Student: The target is the transcriptional repressor NrdR: MNSVKSGCCKIENTKVIDSRQGSDLRSIRRRRECLTCKKRFTTYERVEEYELVVLKKNGTIQEFDKSKIMEGMISACQKRNVSLEQIEEVVFLLEKELIDSGRREVPSSEIGDLVIKNLYEIDKVAYIRFASVYRSFDNLEEFSEELKFLIKKS

The starting nanobody, numbered sequentially rather than by an antibody scheme, is: EVQLVESGGGLVQPGGSLRLSCAASGFDFEMSVMSWVRQAPGKGLEWIGRIVTPRSIKYNPSLKSLVTISRDNSKNTLYLQMNSLRAEDTATYYCAKVKPNFFISSDDIEYDYWGQGTTVTVSS

Predicted complex (target, then binder):
């Protein structure tokens, strides 16, 4: 229907006369009636699916994969008093925050910084294990200063 | 001593189902990432999937509809459920322990321990 009539057949100018679950079980099928011309038609409402991507330091793009974050945290927390449930909760909240931000691309450095911040709050030894690999400390003095900071603050 | 022992293989008809088990010992199974990998006769290794936690599993997209990976951390056991089996699913199935990886963006998966494998034959 063209735009000759004001508001004709726009979603905000219709009423829902029937709703049911769509055949794919991921949508709502609605029968609508135009308030202007009284024509009836069907619409489908579904959550927009986004593929969140990670922008790596070398400029390449990779699909976001929360399992890689979880694997890294599990590795950092081996032989520490950190439960699998704690790790899963952190990864869940991190993923939710990224998705809820509406961003389609996230720098890998930002994800690493978020993991590091959460590890610091969970277990300082796990934090330094992850940080020592992820941040690529330039020399032993830099690494030693980080250890001294952690010991002093504990 | 790390040990991974697969079991449950055998002969099954096309369209049938089979559940494989992998008994693990000698390491912290709960804090280890585990994979299933298979090798058809005369072919290379094919990754089936990996399980990070009981709730976080990644599958090979081409096999996702045929398989389910699960684990029971209280029994140190990894499982592979296979359904609607086809002749092309004939292979030796291995469980493997993923080598720890601190890099979030790494795509390469390495294994530090492998089981001996269990053979599945799908034939009418």
């Amino acid at each position: 229907m063209n735009s000759v009539k004001s508001g004709c057949c726009k979603i905000e100018n219709t009423k829902v006369i029937d709703s049911r679950q769509g055949s794919d079980l991921r949508s709502i099928r609605r029968r609508r009636e135009c308030l202007t011309c009284k024509k009836r038609f069907t619409t489908y409402e579904r959550v927009e699916e986004y593929e969140l991507v990670v922008l790596k330091k070398n400029g390449t793009i990779q699909e976001f994969d929360k399992s890689k974050i979880m694997e890294g945290m599990i590795s950092a927390c081996q032989k520490r008093n950190v439960s699998l449930e704690q790790i899963e909760e952190v990864v869940f909240l991190l993923e939710k925050e990224l998705i809820d931000s509406g961003r389609r691309e996230v720098p890998s450095s930002e994800i690493g910084d978020l993991v590091i911040k959460n590890l610091y709050e969970i277990d300082k030894v796990a934090y330094i294990r992850f940080a020592s690999v992820y941040r690529s400390f330039d020399n032993l003095e830099e690494f030693s200063e980080e250890l001294k900071f952690l010991i002093k603050k504990s | 001593e790390v040990q991974l022992v697969e079991s449950g293989g055998g002969l099954v008809q096309p369209g049938g189902s089979l559940r494989l088990s992998c008994a693990a010992s000698g390491f912290d199974f709960e804090m280890s990432v585990m994979s299933w990998v298979r090798q058809a006769p005369g072919k290379g290794l094919e990754w089936i999937g990996r399980i990070v936690t009981p709730r976080s599993i990644k599958y090979n997209p081409s096999l996702k509809s045929l398989v389910t990976i699960s684990r029971d951390n209280s029994k140190n056991t990894l499982y592979l459920q296979m359904n609607s089996l086809r002749a092309e699913d004939t292979a030796t199935y291995y469980c493997a322990k993923v080598k720890p990886n601190f890099f979030i963006s790494s795509d390469d998966i390495e294994y530090d321990y492998w089981g001996q494998g269990t053979t599945v034959t799908v034939s009418s």

Tutor: All structures and changes in binding here are computed predictions, not laboratory measurements.

Student: The first round changes the binder's Pro100 to Gly and Phe102 to Trp, in CDR3. Pro100 grazes the target's Ser75 and Gln78, while Phe102 rests on its Ser75, Ala76 and Val133. Would this variant bind less well than the starting design?

Tutor: Yes, it is predicted to bind less well, so the start remains the incumbent. No reliable pose emerges, and this pair alone cannot show which change is responsible.

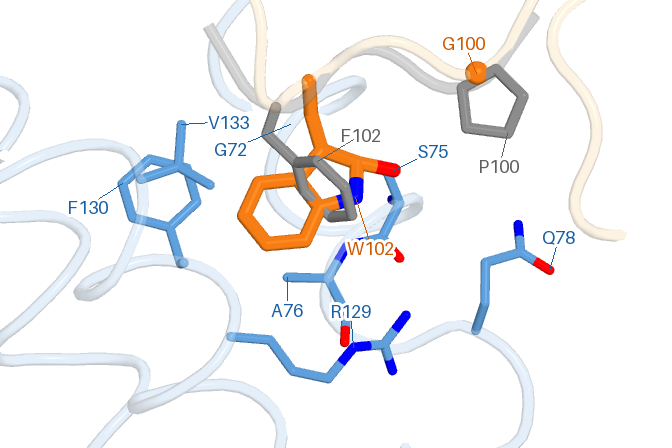
Pro100 to Gly and Phe102 to Trp near the target's Ser75, Gln78 and Val133, with old side chains gray, new ones orange and target residues blue. The close-ups each come from a single predicted structure, whose polar contacts are dashed; a bond that most other predictions lack is treated as absent in the text.

Student: The binder's Asn101 makes a backbone hydrogen bond to NrdR's Ser75, and Ile104 nestles among the target's Ile69, Ile111, Val115 and Phe130. Suppose Asn101 to Ser and Ile104 to Leu are introduced. What happens?

Tutor: Probably little change in predicted binding, and the incumbent stays. Ser101 keeps the backbone bond, but Leu104 has no steady contact and the binder's Ser105 leaves the target's Lys56. The contacts don't explain why those losses cost so little.

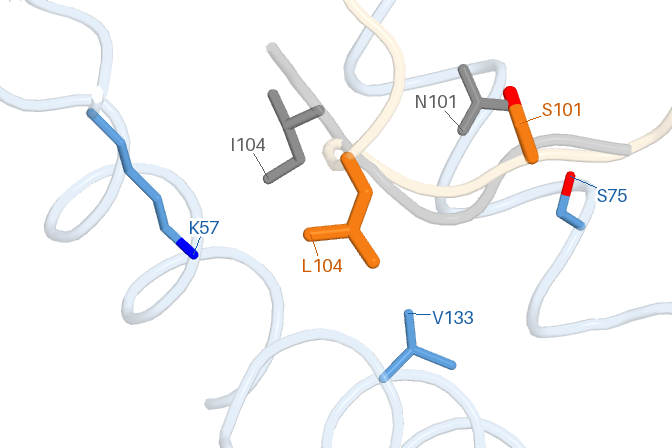
Asn101 to Ser and Ile104 to Leu near the target's Lys57, Ser75 and Val133, with the old binder laid onto the new pose.

Student: Thr53, in CDR2, touches the target's Met70 and hydrogen-bonds to its Glu88. Could you say whether Thr53 to Arg is favourable, together with Asn101 to Tyr beside the target's Ser75?

Tutor: No, the pair is predicted to be strongly unfavourable, with no dependable pose. Both replacements are much larger, so crowding is a plausible cause.

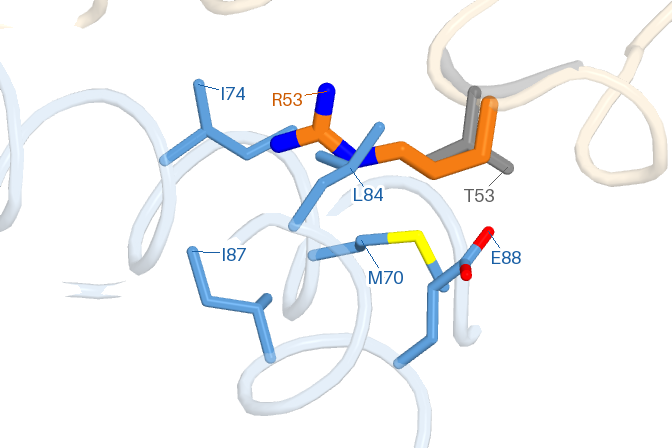
Thr53 to Arg, overlaid on the earlier pose, near the target's Met70, Leu84 and Glu88.

Student: Also in CDR2, Val52 lies against NrdR's Met70 and Glu71, while Lys58 forms a salt bridge with its Asp65 and touches its Ser67. Do Val52 to Trp and Lys58 to Asn compromise recognition?

Tutor: Yes, predicted recognition is severely compromised, and the binder's placement becomes uncertain. Tryptophan may not fit valine's space, and neutral asparagine cannot form the salt bridge.

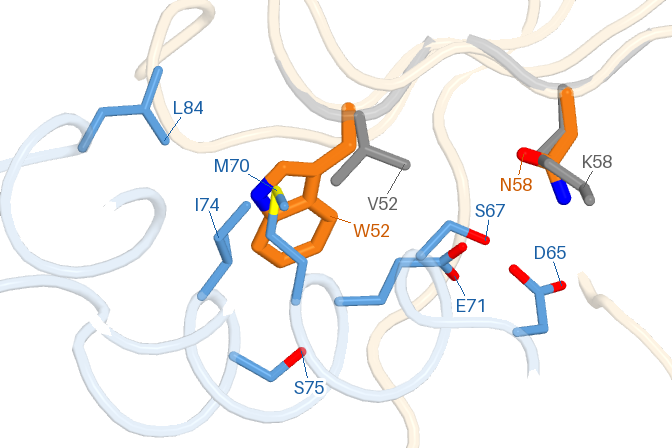
Val52 to Trp and Lys58 to Asn, overlaid on the earlier pose, near the target's Asp65, Met70 and Glu71.

Student: True or false: Pro100 to Gly alone, where proline brushes the target's Ser75 and Gln78, would cost some binding.

Tutor: True, much of the predicted binding is lost, along with any clear pose. Such light contacts hardly explain it; glycine may leave CDR3 too flexible. The drop is milder in the first round, so Trp102 may partly compensate there.

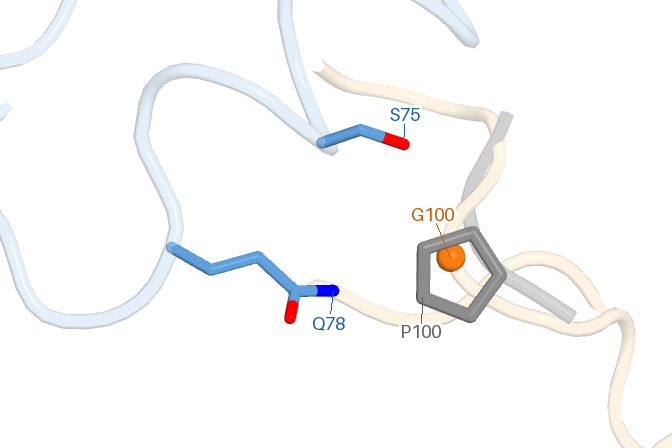
Pro100 to Gly, overlaid on the earlier pose, beside the target's Ser75 and Gln78.

Student: Arg55, in CDR2, leans on the target's Glu88 and forms a salt bridge with it. Would the Arg55 to Asp variant bind less well than the incumbent?

Tutor: Yes, less well, by prediction. There is no trustworthy pose, but putting a negative charge beside that glutamate probably turns attraction into repulsion.

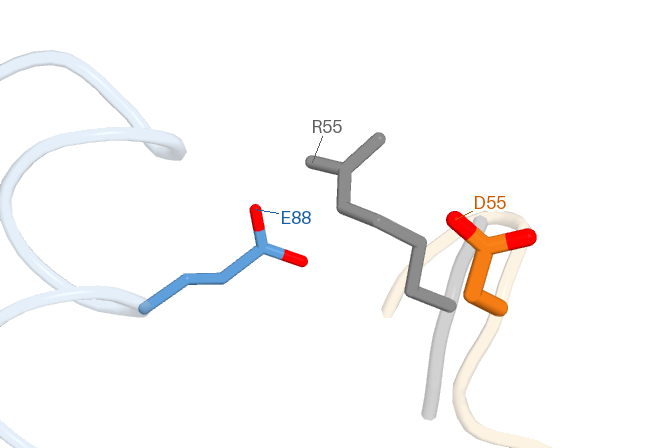
Arg55 to Asp beside the target's Glu88.

Student: Arg50, in CDR2, forms salt bridges with NrdR's Asp65 and Glu71 and hydrogen-bonds to its Ser67. Phe103, in CDR3, touches the target's Val133. Suppose Arg50 to Tyr and Phe103 to Leu are introduced. What happens?

Tutor: Binding is expected to weaken, and the pose is unresolved. Losing a positive charge between acidic residues is a likely cause, though the smaller Leu103 could contribute.

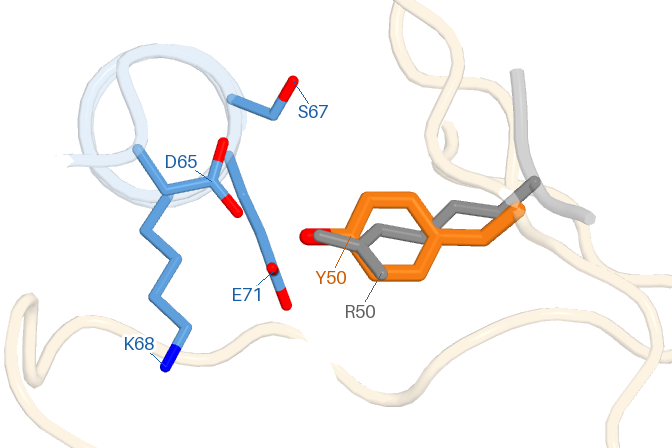
Arg50 to Tyr near the target's Asp65, Ser67 and Glu71.

Student: Met31, in CDR1, contacts the target's Ile74, Cys77 and Leu84, with a backbone hydrogen bond to its Gln78. Asp107, in CDR3, hydrogen-bonds to NrdR's Gln62 and pairs with its Lys68. Are Met31 to Tyr and Asp107 to Tyr favourable?

Tutor: They are predicted to be neutral together, so neither is kept. Tyr31 retains those contacts except Cys77 and hydrogen-bonds to the backbone of the target's Val82. Tyr107 only grazes Lys68, and the binder's Asn101 loses its bond to NrdR's Ser75. Gains and losses may cancel.

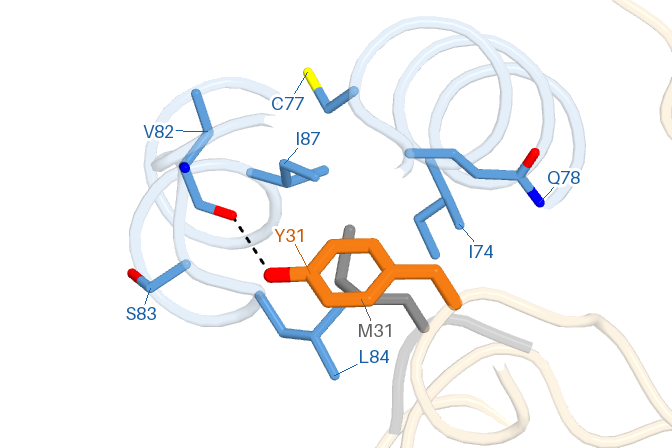
Met31 to Tyr among the target's Ile74, Gln78, Val82 and Leu84.

Student: The binder's Arg50 pairs with NrdR's Asp65 and Glu71, and Arg55 with NrdR's Glu88. Do Arg50 to Leu and Arg55 to Tyr compromise recognition?

Tutor: Yes, modelled recognition suffers greatly, leaving no convincing pose. Removing both positive charges probably spoils the match to this acidic surface.

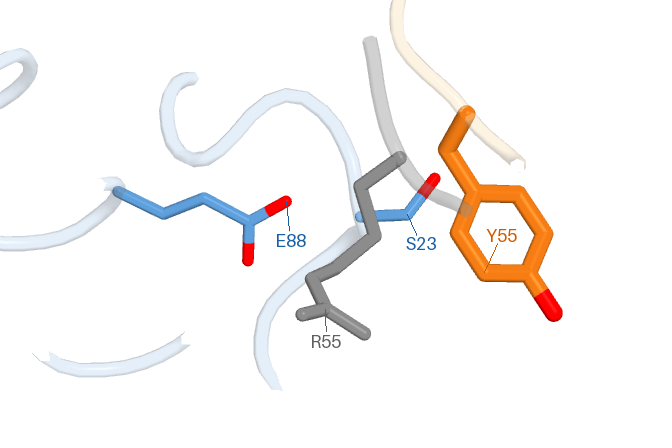
Arg55 to Tyr with the target's Ser23 and Glu88.

Student: Glu30, in CDR1, rests against the target's Leu84, and Thr53 against its Met70 and Glu88. True or false: Glu30 to Trp with Thr53 to Arg would cost some binding.

Tutor: True, and the computed loss is large, with no settled pose. Both variants carrying Arg53 fare badly, which suggests that arginine fits poorly despite the nearby acid, although neither isolates it.

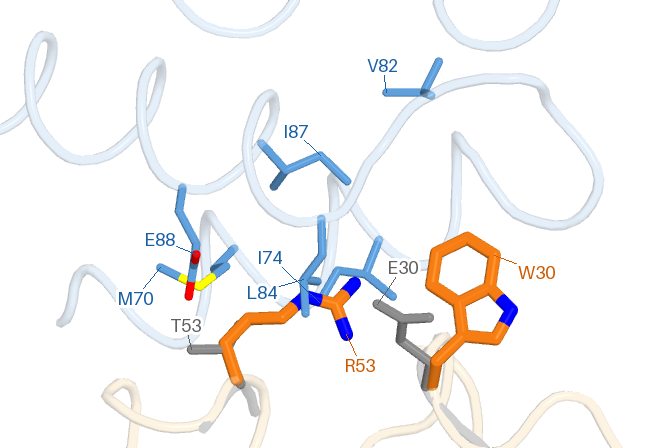
Glu30 to Trp and Thr53 to Arg, overlaid on the earlier pose, near the target's Met70, Leu84 and Glu88.

Student: Ser105, in CDR3, touches the target's Lys56. Would Ser105 to Gly, plus Arg50 to Tyr at the bridges to NrdR's Asp65 and Glu71, bind less well than the incumbent?

Tutor: Yes, weaker binding is predicted, again without a reliable pose. Every variant lacking Arg50 falls behind, which points to its charge, though each carries another change too.

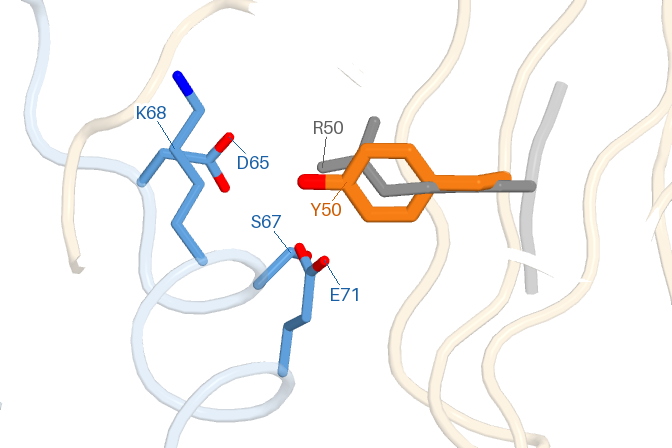
Arg50 to Tyr beside the target's Asp65, Lys68 and Glu71.

Student: Suppose Lys58 to Arg is introduced, where the binder's lysine pairs with NrdR's Asp65 and touches its Ser67. What happens?

Tutor: Predicted binding hardly moves, so the start is still the incumbent. Arginine keeps the salt bridge and lies against both residues, suggesting that either positive side chain serves.

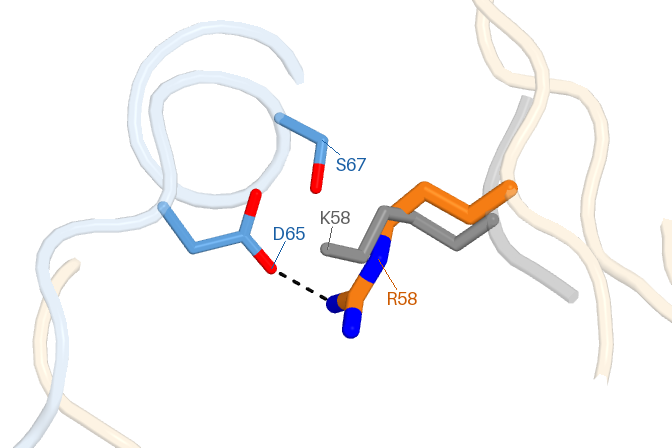
Lys58 to Arg beside the target's Asp65 and Ser67.

Student: The binder's Glu30 contacts NrdR's Leu84, and Val52 contacts NrdR's Met70 and Glu71. Could you say whether Glu30 to Ile with Val52 to His is favourable?

Tutor: No, the prediction is very unfavourable, and the binder cannot be placed with confidence. Like tryptophan, histidine may be too bulky at position 52, but Ile30 could share the blame.

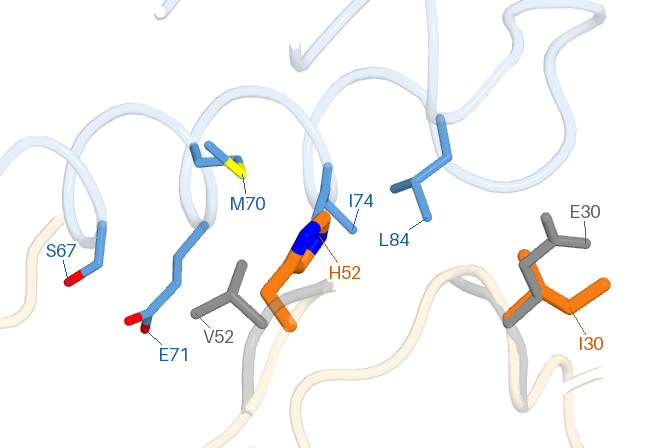
Glu30 to Ile and Val52 to His, overlaid on the earlier pose, near the target's Met70, Glu71 and Leu84.

Student: Ser56, in CDR2, touches the target's Met70. Does Ser56 to Tyr compromise recognition?

Tutor: No, predicted recognition improves greatly, and this variant becomes the incumbent. Tyr56 spreads across the target's Lys66, Met70 and Glu88. Its ring probably buries surface that serine leaves exposed, outweighing the loss of the bridge between the binder's Arg50 and NrdR's Asp65.

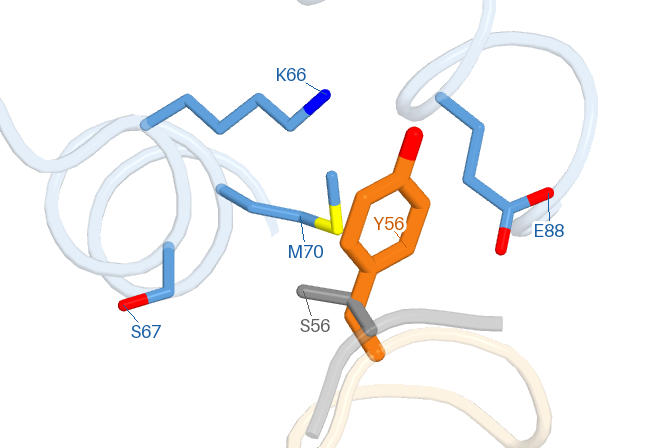
Ser56 to Tyr near the target's Lys66, Met70 and Glu88.

Student: With Tyr56 in place, the binder's Ile57, in CDR2, has no steady contact, and Ser105 touches NrdR's Lys56. True or false: Ile57 to Thr with Ser105 to Phe would cost some binding.

Tutor: False; it gains predicted binding, and both changes carry forward. Phe105 meets the target's Val54, Gln62, Ser108 and Ile111, with a backbone hydrogen bond to its Lys56. The binder's Ile104 gives up Ile111, while Pro100 settles against NrdR's Ser75. Thr57 still has no steady contact, so the ring covering a partly hydrophobic patch is the likelier explanation, though it isn't tested alone.

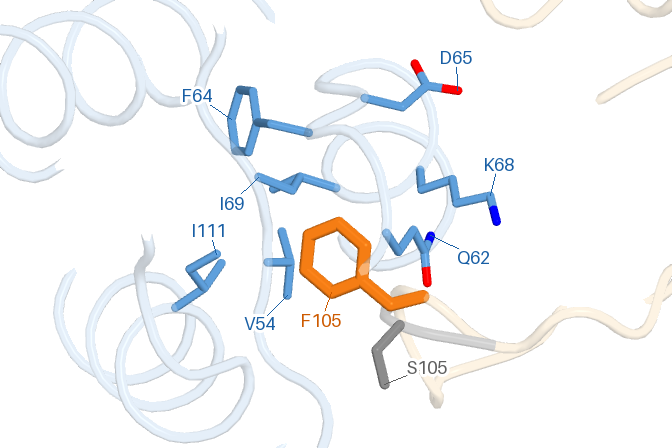
Ser105 to Phe among the target's Val54, Gln62 and Ile111.

Student: In this incumbent, Lys58 still pairs with the target's Asp65 and touches its Ser67. Would the Lys58 to Arg variant now bind less well?

Tutor: No, it is expected to bind about as well, and lysine stays. Arginine keeps the same partners, again suggesting that charge matters more than exact shape here.

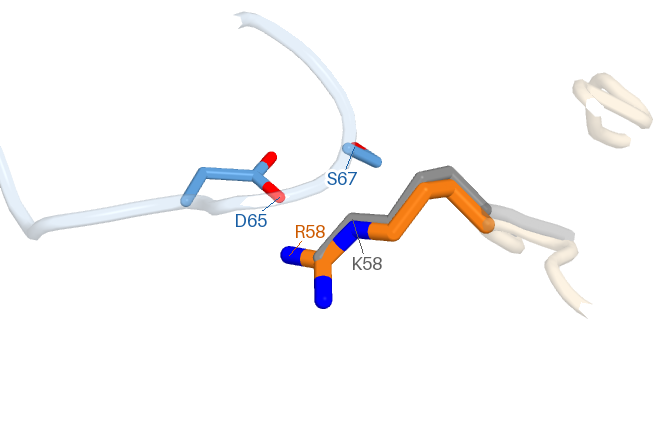
Lys58 to Arg with the target's Asp65 and Ser67.

Student: The binder's Tyr56 covers NrdR's Lys66, Met70 and Glu88, and Pro100 rests on NrdR's Ser75. Suppose Tyr56 to Leu and Pro100 to Leu are introduced. What happens?

Tutor: Binding is predicted to improve, making this the incumbent. Leu56 lies against the target's Ser67 and Met70, and Leu100 against its Ser75 and Gln78. Elsewhere, the binder's Arg50 gains a hydrogen bond to Ser67, its Asp107 loses a salt bridge with NrdR's Lys56, and its Glu30 leaves NrdR's Leu84 and sits near the like-charged Glu85.

Either leucine could drive the gain. Position 56 apparently needs no aromatic ring, and position 100 need not be proline: leucine also offers contact surface and restrains the backbone more than glycine does.

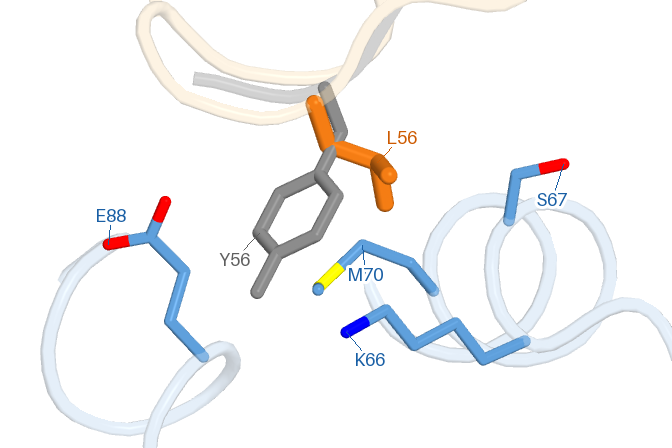
Tyr56 to Leu near the target's Lys66, Ser67, Met70 and Glu88.

Student: The binder's Thr53 now touches NrdR's Met70, Leu84 and Glu88, hydrogen-bonding to that glutamate. Ser106, in CDR3, makes a backbone hydrogen bond to the target's Lys68. Are Thr53 to Tyr and Ser106 to Glu favourable?

Tutor: No, they are predicted to be highly unfavourable, and the incumbent stands. No credible pose emerges. Another large residue at position 53 fits the crowding explanation, but Glu106 may also hurt.

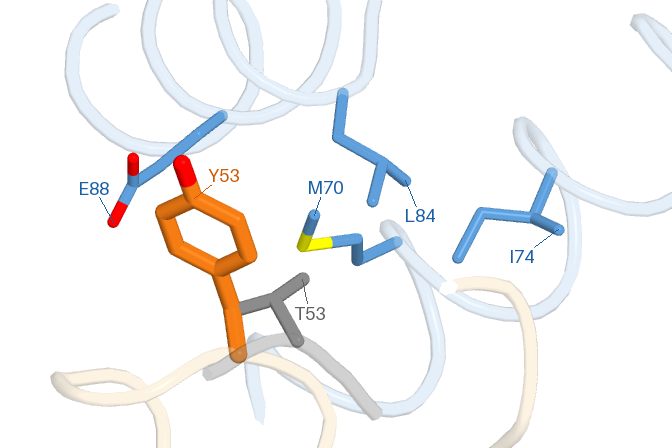
Thr53 to Tyr near the target's Met70, Ile74, Leu84 and Glu88.

Student: Which design is best overall?

Tutor: The one carrying Ser56 to Leu, Ile57 to Thr, Pro100 to Leu and Ser105 to Phe. It has a confidently modelled interface and is predicted to bind far better than the start: EVQLVESGGGLVQPGGSLRLSCAASGFDFEMSVMSWVRQAPGKGLEWIGRIVTPRLTKYNPSLKSLVTISRDNSKNTLYLQMNSLRAEDTATYYCAKVKLNFFIFSDDIEYDYWGQGTTVTVSS

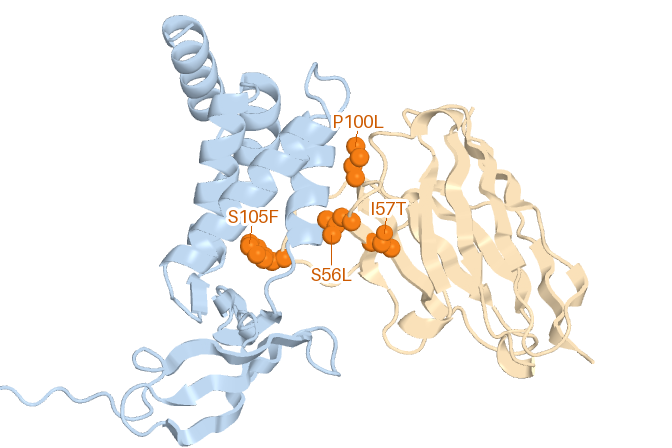
The whole final complex, with the target pale blue, the binder pale orange and side chains that differ from the start as orange spheres.

Student: What does NrdR want from a binder?

Tutor: The predictions favour positive charges in CDR2 facing the target's acids: Arg50 at Glu71, Arg55 at Glu85 and Glu88, and lysine or arginine at position 58 beside Asp65. Near the target's Met70, they favour compact residues at binder positions 52 and 53, such as valine and hydrogen-bonding threonine, but a larger one, tyrosine or leucine, at 56.

They also favour hydrophobic coverage from the other loops. The binder's Met31 covers NrdR's Ile74 and Leu84, Leu100 its Ser75 and Gln78, Phe102 and Phe103 its Val133, Ile104 its Ile69 and Phe130, and Phe105 its Val54 and Ile111. Backbone hydrogen bonds at binder positions 31, 101 and 106 complete the fit.

The clearest things to avoid in the binder are glycine at 100 and aspartate at 55. On the less direct evidence of paired changes, the predictions also discourage removing Arg50 or putting bulky side chains at 52 and 53.